Side-chain substitutions in a minibinder against a Caulobacter DUF6968 protein

The site on the Caulobacter DUF6968 domain-containing protein posed a problem of mixed chemistry. Its strands, helices and loops placed nonpolar patches among acidic and basic side chains, so a binder had to cover the patches while accommodating polar groups that would otherwise face water. All structures and effects described here came from structure prediction, and binding was never measured.

Target sequence: MQDDEMPVEFPDFNDEDGPPLKAGVACERTYQVVIGGAPQPLYCQWLVPEPWGSSWLCRATITMANGQIRNLKTGGVDSAQALILALQRVAADLLDGDIPAYWFDEDDDLGLPYMDLVAEDVAARKARFEAK

Starting binder sequence: SRKIERSERFYKDLDILIKFAEKYKNEFPEEEREEAEEGLKEVKEGKLLKAFYDLLQAIFGAMVLMEDIKSKEDFIKKFGEDAKKALKVIQS

Computed backbone of the complex, before any changes:
């Protein structure tokens, strides 16, 4: 079944809604990092952008399995830019981090938006992933 | 040309952010100064993507939080041409 094009063991797929996000959370995602040869979860959370003076602020956290937390405060001229920049900033943290993160496969593209300057690296990673 | 190439725009913009932070970080509010210092450290470590966003956000936060800056015009008045360059990076 899965040996051709699709996994036989899909996650429980049904027409029920998934669990709601906690109040104030705009989006979240769990990545994996390899520590000591074993994958460990790395949890990312972005909060709904909030007013910040005449601008907007998107708070985000990166939480490692060992409980270590990195807090990011990302501003933008409006709520959309604050969120986009916060997504891009987490992408930069994971791409330049000491321990490489991945979403599904160790060489995947993280599924995050990128600035033009980062898009070349993402495209190259994506091409390697798809060539496997 | 693969994952090691970055656009000339990236390097030009990063250079603007580095120079602004080096020159003015001691005028920033404490949290933004610390963020700028972390960004400059990351440049030396070759973590240029992290540095870009840390410096960008330090400078943006300084512009938003400094009491004598109420507008982009105040930012330009206080920091001159350096502010104009930084604003182009912030707004792009």
């Amino acid at each position: 079944m899965q040996d051709d094009e699709m996994p036989v063991e899909f996650p429980d797929f049904n027409d029920e809604d998934g669990p709601p996000l906690k109040a104030g959370v705009a989006c979240e995602r769990t990545y994996q990092v390899v520590i000591g040869g074993a994958p460990q979860p790395l949890y990312c959370q972005w909060l709904v952008p909030e007013p910040w003076g005449s601008s907007w602020l998107c708070r985000a956290t990166i939480t490692m399995a060992n409980g270590q937390i990195r807090n990011l405060k990302t501003g933008g001229v409006d709520s959309a830019q604050a969120l986009i920049l916060a997504l891009q900033r987490v992408a930069a943290d994971l791409l330049d981090g000491d321990i490489p993160a991945y979403w599904f496969d160790e060489d995947d593209d993280l599924g995050l938006p990128y600035m033009d300057l980062v898009a070349e690296d993402v495209a190259a990673r994506k091409a390697r992933f798809e060539a496997k | 040309s693969r994952k090691i190439e970055r656009s000339e725009r990236f390097y030009k913009d990063l250079d603007i952010l580095i120079k602004f932070a080096e020159k003015y970080k001691n005028e920033f509010p404490e949290e933004e100064r610390e963020e700028a210092e972390e960004g400059l450290k990351e440049v030396k470590e070759g973590k240029l993507l992290k540095a870009f966003y840390d410096l960008l956000q330090a400078i943006f936060g300084a512009m938003v939080l400094m009491e004598d800056i109420k507008s982009k015009e105040d930012f330009i008045k206080k920091f001159g041409e350096d502010a104009k360059k930084a604003l182009k990076v912030i707004q792009s």

Each mutant was built on the working design, the best one up to that point, and compared with it. All substitutions were in the 92-residue binder.

The mutant p.Tyr53Gln/p.Gln57Asn/p.Leu65Ile altered the binder's third helix. Tyr53 had rested against target Gln88, Arg89, Ala92 and Met115, and Leu65 against target Trp52. Gln57 had touched target Thr74 and Arg89 and hydrogen-bonded to the Gly75 backbone. Together, these substitutions in the binding region were predicted to disfavor binding. Gln53 lost target Gln88, Asn57 exchanged target Thr74 for a hydrogen bond to the Lys73 backbone, and Ile65 stayed on target Trp52. Smaller side chains at 53 and 57 may have filled the site less well, although their effects could not be separated.

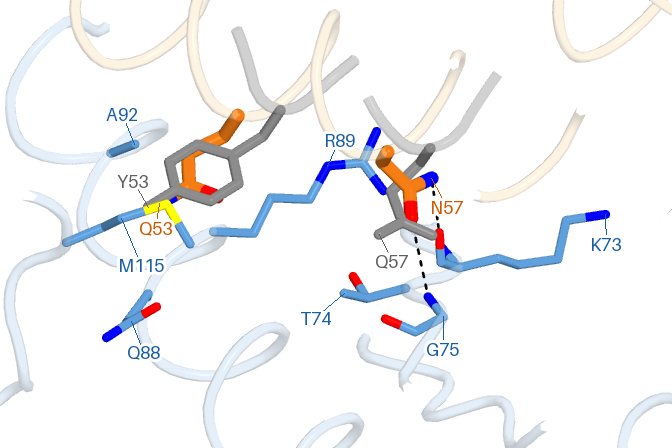
Binder p.Tyr53Gln/p.Gln57Asn near target Gly75, Gln88, Arg89 and Met115, with old side chains gray, new ones orange and target residues blue. Dashes in these pictures mark polar contacts in a single prediction; a bond that most other predictions lack is treated as absent in the text.

The substitution p.Glu35Arg reversed the charge of a second-helix residue that formed a salt bridge with target Arg89. Predicted affinity turned out lower. Arg35 hydrogen-bonded to the backbone of target Lys73 but lay close to Arg89, suggesting that repulsion had replaced attraction.

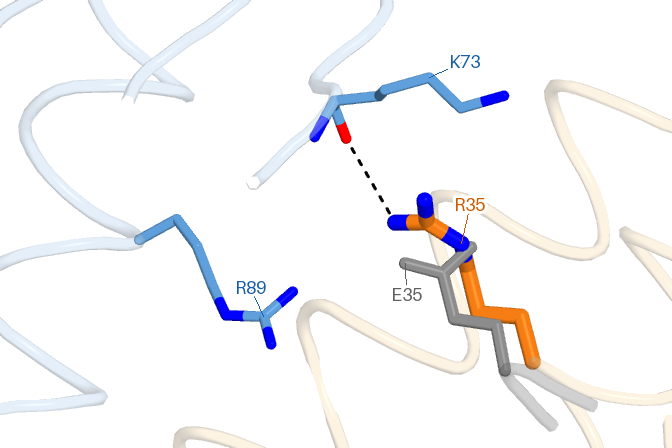
Binder p.Glu35Arg with target Lys73 and Arg89.

In p.Arg6Val/p.Leu65Phe/p.Ala83Gly, the original loop residue Arg6 had only grazed target Asp96, Leu117 and Asp121, Leu65 had touched target Trp52, and Ala83 had no stable contact. Swapped into the working design, the set impaired predicted binding. Phe65 reached target Trp52 and Gly53, while Val6 and Gly83 made no lasting contact. Glycine may have destabilized the binder's fifth helix, but no substitution could be singled out.

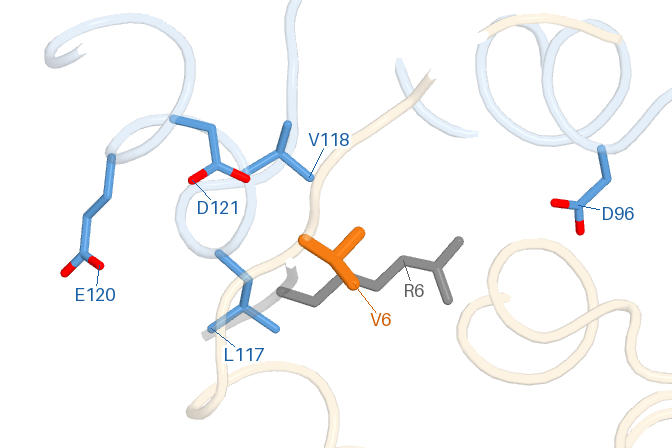
Binder p.Arg6Val with target Asp96, Leu117 and Asp121.

The mutant p.Glu32His replaced a second-helix acid that paired with target Lys73. The computed verdict on binding was unfavorable. His32 lay against target Trp52 instead, which apparently did not compensate for the lost salt bridge.

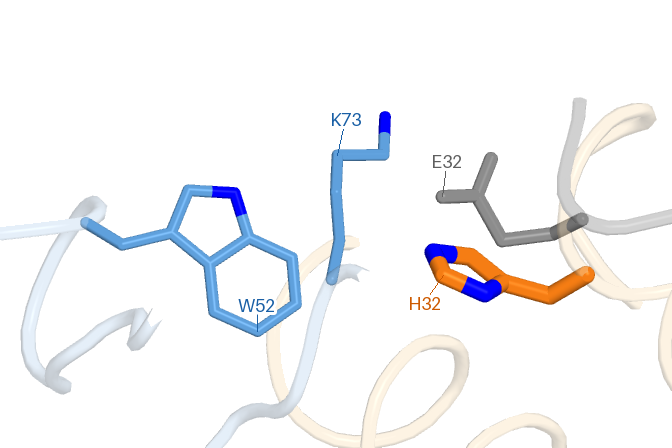
Binder p.Glu32His with target Trp52 and Lys73.

On its own, p.Gln57Asn shortened the side chain that touched target Thr74 and Arg89 and bonded to the Gly75 backbone. This change in the binding region was predicted to disfavor binding. The mutant could not be placed reliably on the target, so its contacts remained uncertain. Since the amide was retained, the result suggested that glutamine's extra length mattered.

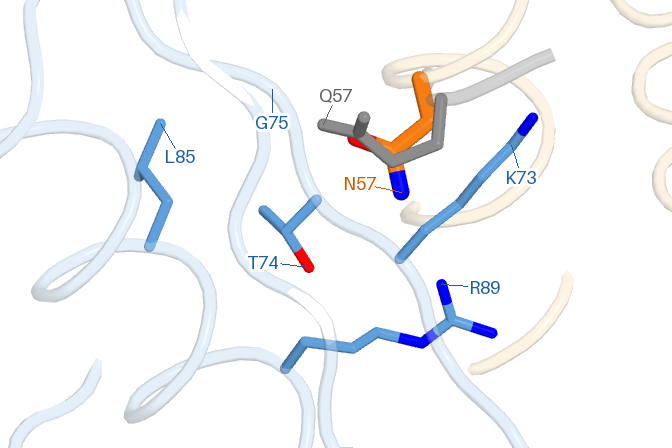
Binder p.Gln57Asn with target Thr74, Gly75 and Arg89.

The mutant p.Glu31Asp/p.Gln57Leu/p.Val64Ile changed the same glutamine, together with Glu31, which paired with target Lys73, and Val64, which touched target Trp52. Modelled affinity came out lower. Asp31 lost its salt bridge, Leu57 met target Lys73 and Thr74 without the Gly75 hydrogen bond, and Ile64 moved to target Ser55. Binder Phe60 also lost target Trp52. The shorter acid and the missing amide were both plausible causes.

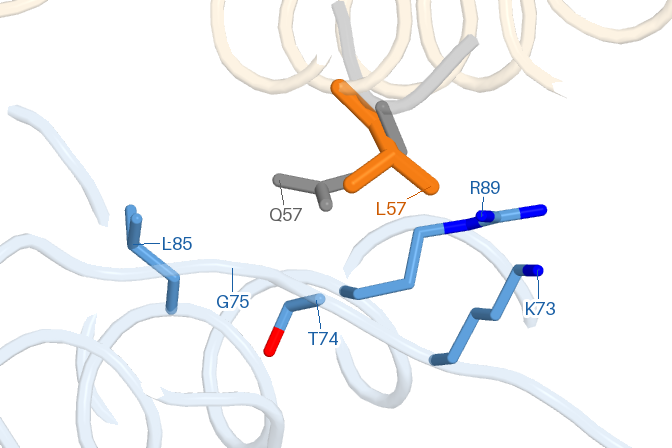
Binder p.Gln57Leu with target Lys73, Thr74 and Gly75.

Near the binder's N-terminus, p.Lys3Gln neutralized a loop residue that leaned on target Asp121. Introduced into the working design, it left predicted binding essentially unaltered. Gln3 had no persistent partner, so the lysine contact had probably contributed little. The starting binder thus remained the working design.

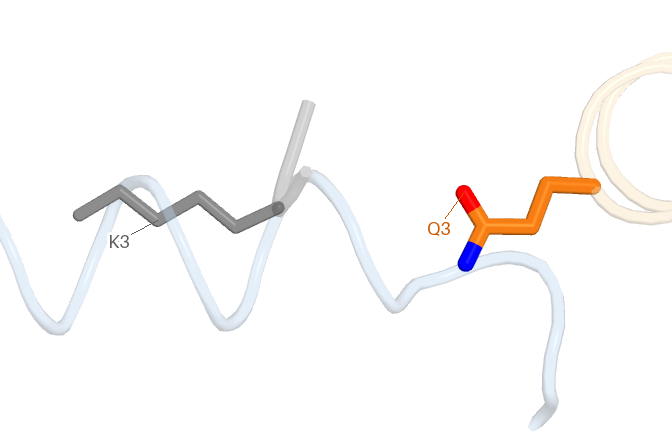
Binder p.Lys3Gln, with the old binder superposed on the new pose and no target residue close enough to draw.

The substitution p.Leu56Arg lengthened a third-helix residue that had no regular contact with the target. The predicted effect on binding was favorable, and the mutant became the working design. Arg56 hydrogen-bonded to the backbone of target Gly75, and binder Gln91 gained a backbone hydrogen bond with target Gln81. Arginine's reach and hydrogen-bond donors probably suited this exposed strand. The gain came despite the loss of salt bridges from binder Glu35 to target Arg89 and from binder Asp54 to target Arg70. The latter had also disappeared in several poorer mutants, so its loss alone was unlikely to explain them.

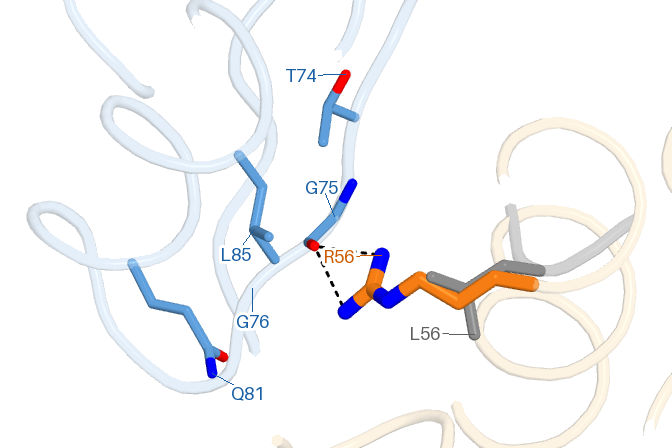
Binder p.Leu56Arg with target Thr74, Gly75, Gly76 and Gln81.

At the start of the third helix, p.Lys50Val replaced a lysine that touched target Asp93 and Asp96, made a backbone hydrogen bond with Asp96 and lay near Arg70. This substitution in the binding region was predicted to favor binding and was carried forward. Val50 kept the aspartate contacts and the hydrogen bond, and added target Ala92. Relief of repulsion from target Arg70 and a closer nonpolar fit were the likely reasons.

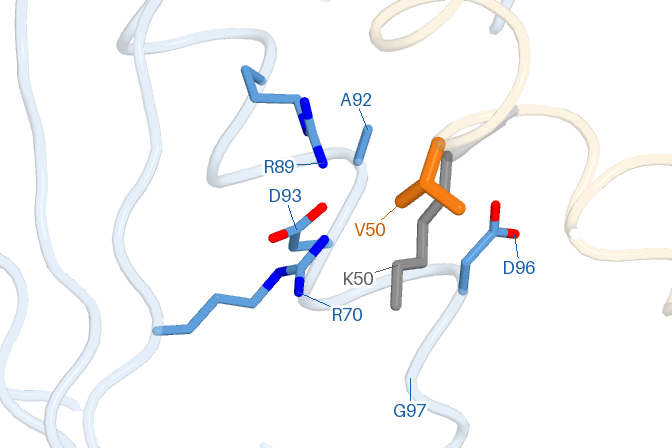
Binder p.Lys50Val with target Arg70, Ala92, Asp93 and Asp96.

In p.Asp13Ile/p.Tyr53Phe/p.Leu65Phe, the original Asp13 had brushed target Leu117, Tyr53 had lain against target Gln88, Arg89, Ala92 and Met115, and Leu65 had touched target Trp52. Predicted affinity turned out higher, and all three substitutions were retained. Phe53 kept the tyrosine's partners and added target Leu85, Phe65 extended to target Gly53, and Ile13 remained only lightly against target Leu117. Removing polar groups beside nonpolar surface may have lowered the cost of displacing water. No single substitution could be credited, and Phe65 had also appeared in a poorer mutant.

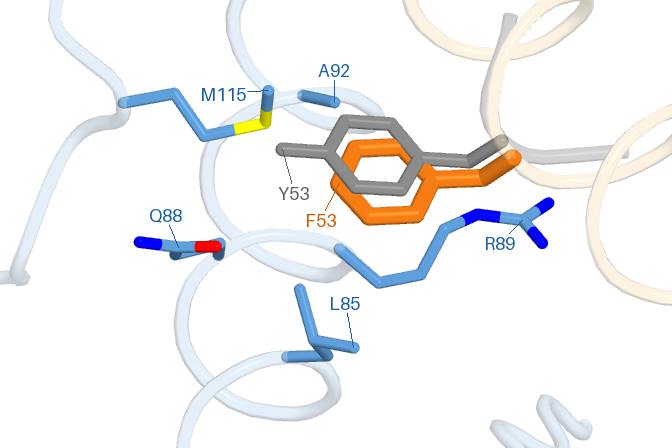
Binder p.Tyr53Phe with target Leu85, Gln88, Arg89, Ala92 and Met115.

The mutant p.Glu34Lys reversed a second-helix charge that had no stable target partner. Placed in the working design, it did not appreciably alter modelled binding and was not retained. Lys34 likewise stayed clear of the target, which probably explained the tolerance.

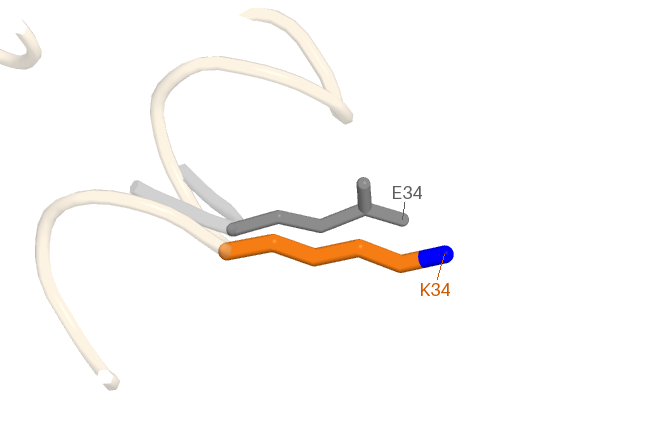
Binder p.Glu34Lys, with no target residue close enough to draw.

The substitution p.Gln57Asp put an acid in place of the glutamine, which by then touched target Lys73 and Thr74 and still bonded to the Gly75 backbone. The computed verdict on binding was strongly unfavorable. The binder shifted on the target, and Asp57 kept Thr74 and the Gly75 hydrogen bond but lost Lys73. The bond between binder Gln91 and target Gln81 also disappeared. A short, charged side chain was probably costly to bury here, and a hydrogen bond alone was evidently insufficient.

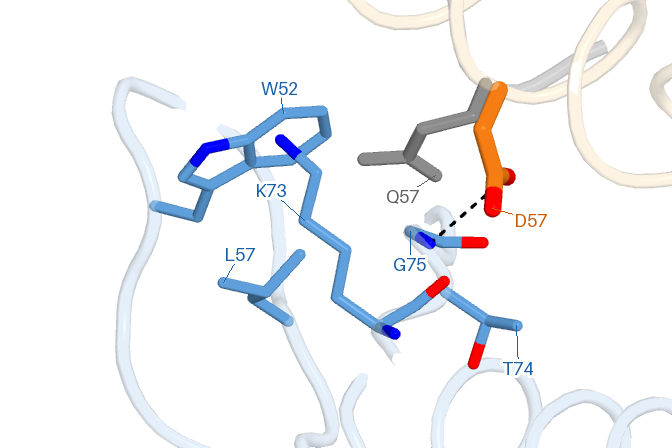
Binder p.Gln57Asp with target Lys73, Thr74 and Gly75.

The mutant p.Arg6Phe replaced the loop arginine, which at this stage lay against target Asp116. This change in the binding region was predicted to favor binding, and it entered the working design. Phe6 settled on target Val118. Binder Arg2 gained contact with target Phe129 and a backbone hydrogen bond with target Arg125, despite the like charges. The ring may have anchored the N-terminal loop on a nonpolar patch that the smaller valine, tested earlier in combination, had not engaged.

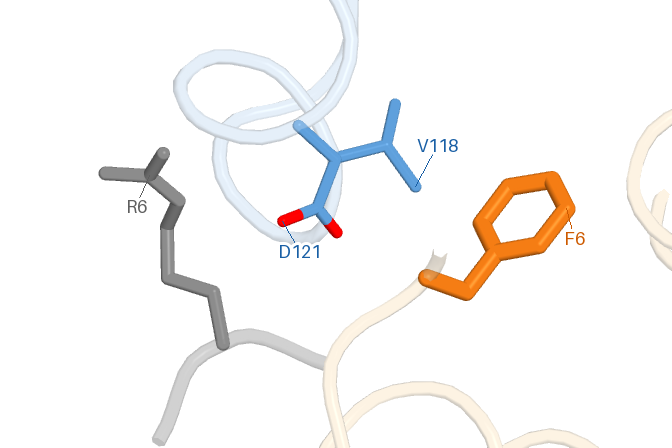
Binder p.Arg6Phe with target Val118 and Asp121, with the old binder superposed on the new pose.

In the third helix, p.Met63Leu changed a residue with no sustained target contact. Expected affinity was about the same, and methionine was kept. Leu63 also made no contact, consistent with a conservative exchange outside the interface.

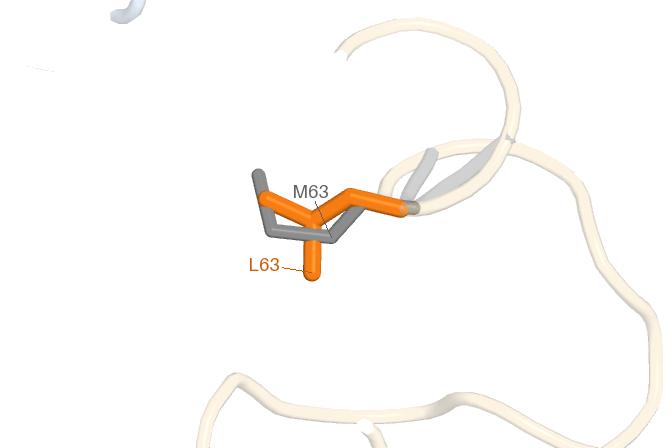
Binder p.Met63Leu, with no target residue close enough to draw.

The substitution p.Leu48Lys added a charge at a residue that made a backbone hydrogen bond with target Asp96. Swapped into the working design, it made no clear difference to predicted binding and was not adopted. Lys48 preserved the bond, as expected for an interaction that did not depend on the binder's side chain.

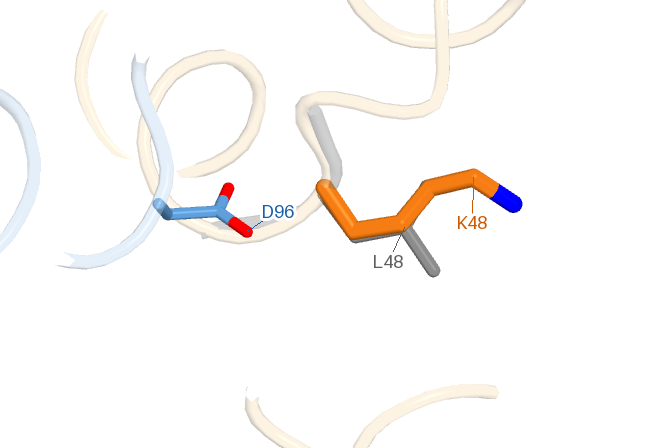
Binder p.Leu48Lys with target Asp96.

The mutant p.Ile90Leu altered a fifth-helix residue with no consistent target contact. The modelled verdict on binding was unfavorable, and isoleucine was kept. Leu90 only skimmed target Gln81, and the contacts did not explain the decline.

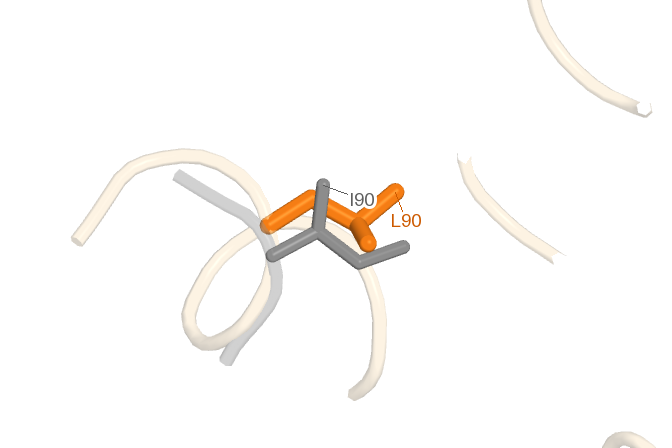
Binder p.Ile90Leu, with no target residue close enough to draw.

The best design overall was p.Arg6Phe/p.Asp13Ile/p.Lys50Val/p.Tyr53Phe/p.Leu56Arg/p.Leu65Phe. It was predicted to bind far better than the starting binder, and its interface was modelled with confidence.

Final binder sequence: SRKIEFSERFYKILDILIKFAEKYKNEFPEEEREEAEEGLKEVKEGKLLVAFFDLRQAIFGAMVFMEDIKSKEDFIKKFGEDAKKALKVIQS

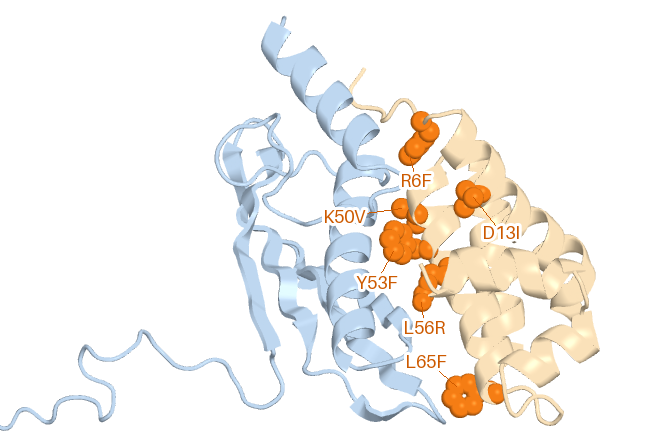
The final complex, with the target pale blue, the binder pale orange and side chains that differ from the start shown as orange spheres.

Overall, the predictions favored a binder whose third helix carried the interface. At its start, the backbone of residues 48 to 50 bonded to target Asp96, while nonpolar Leu49, Val50 and Phe53 covered target Ala92 and its neighbors. Further along, long hydrogen-bonding side chains, Arg56 and neutral Gln57, met the backbone of target Gly75, and aromatic Phe60 and Phe65 covered target Trp52. Outside this helix, binder Phe6, Phe10 and Ile13 supplied nonpolar surface for target Leu117 and Val118. Acids complemented the target's basic residues, with binder Glu31 and Glu35 ending at Lys73 and binder Asp54 at Arg89.

The predictions argued against shortening binder Gln57, above all to an acid, against replacing binder Glu32 with histidine, and against positive charge at binder positions 35 and 50, near target Arg89 and Arg70. They also favored keeping isoleucine over leucine at binder position 90, whereas the substitutions tested at 3, 34, 48 and 63 made little difference.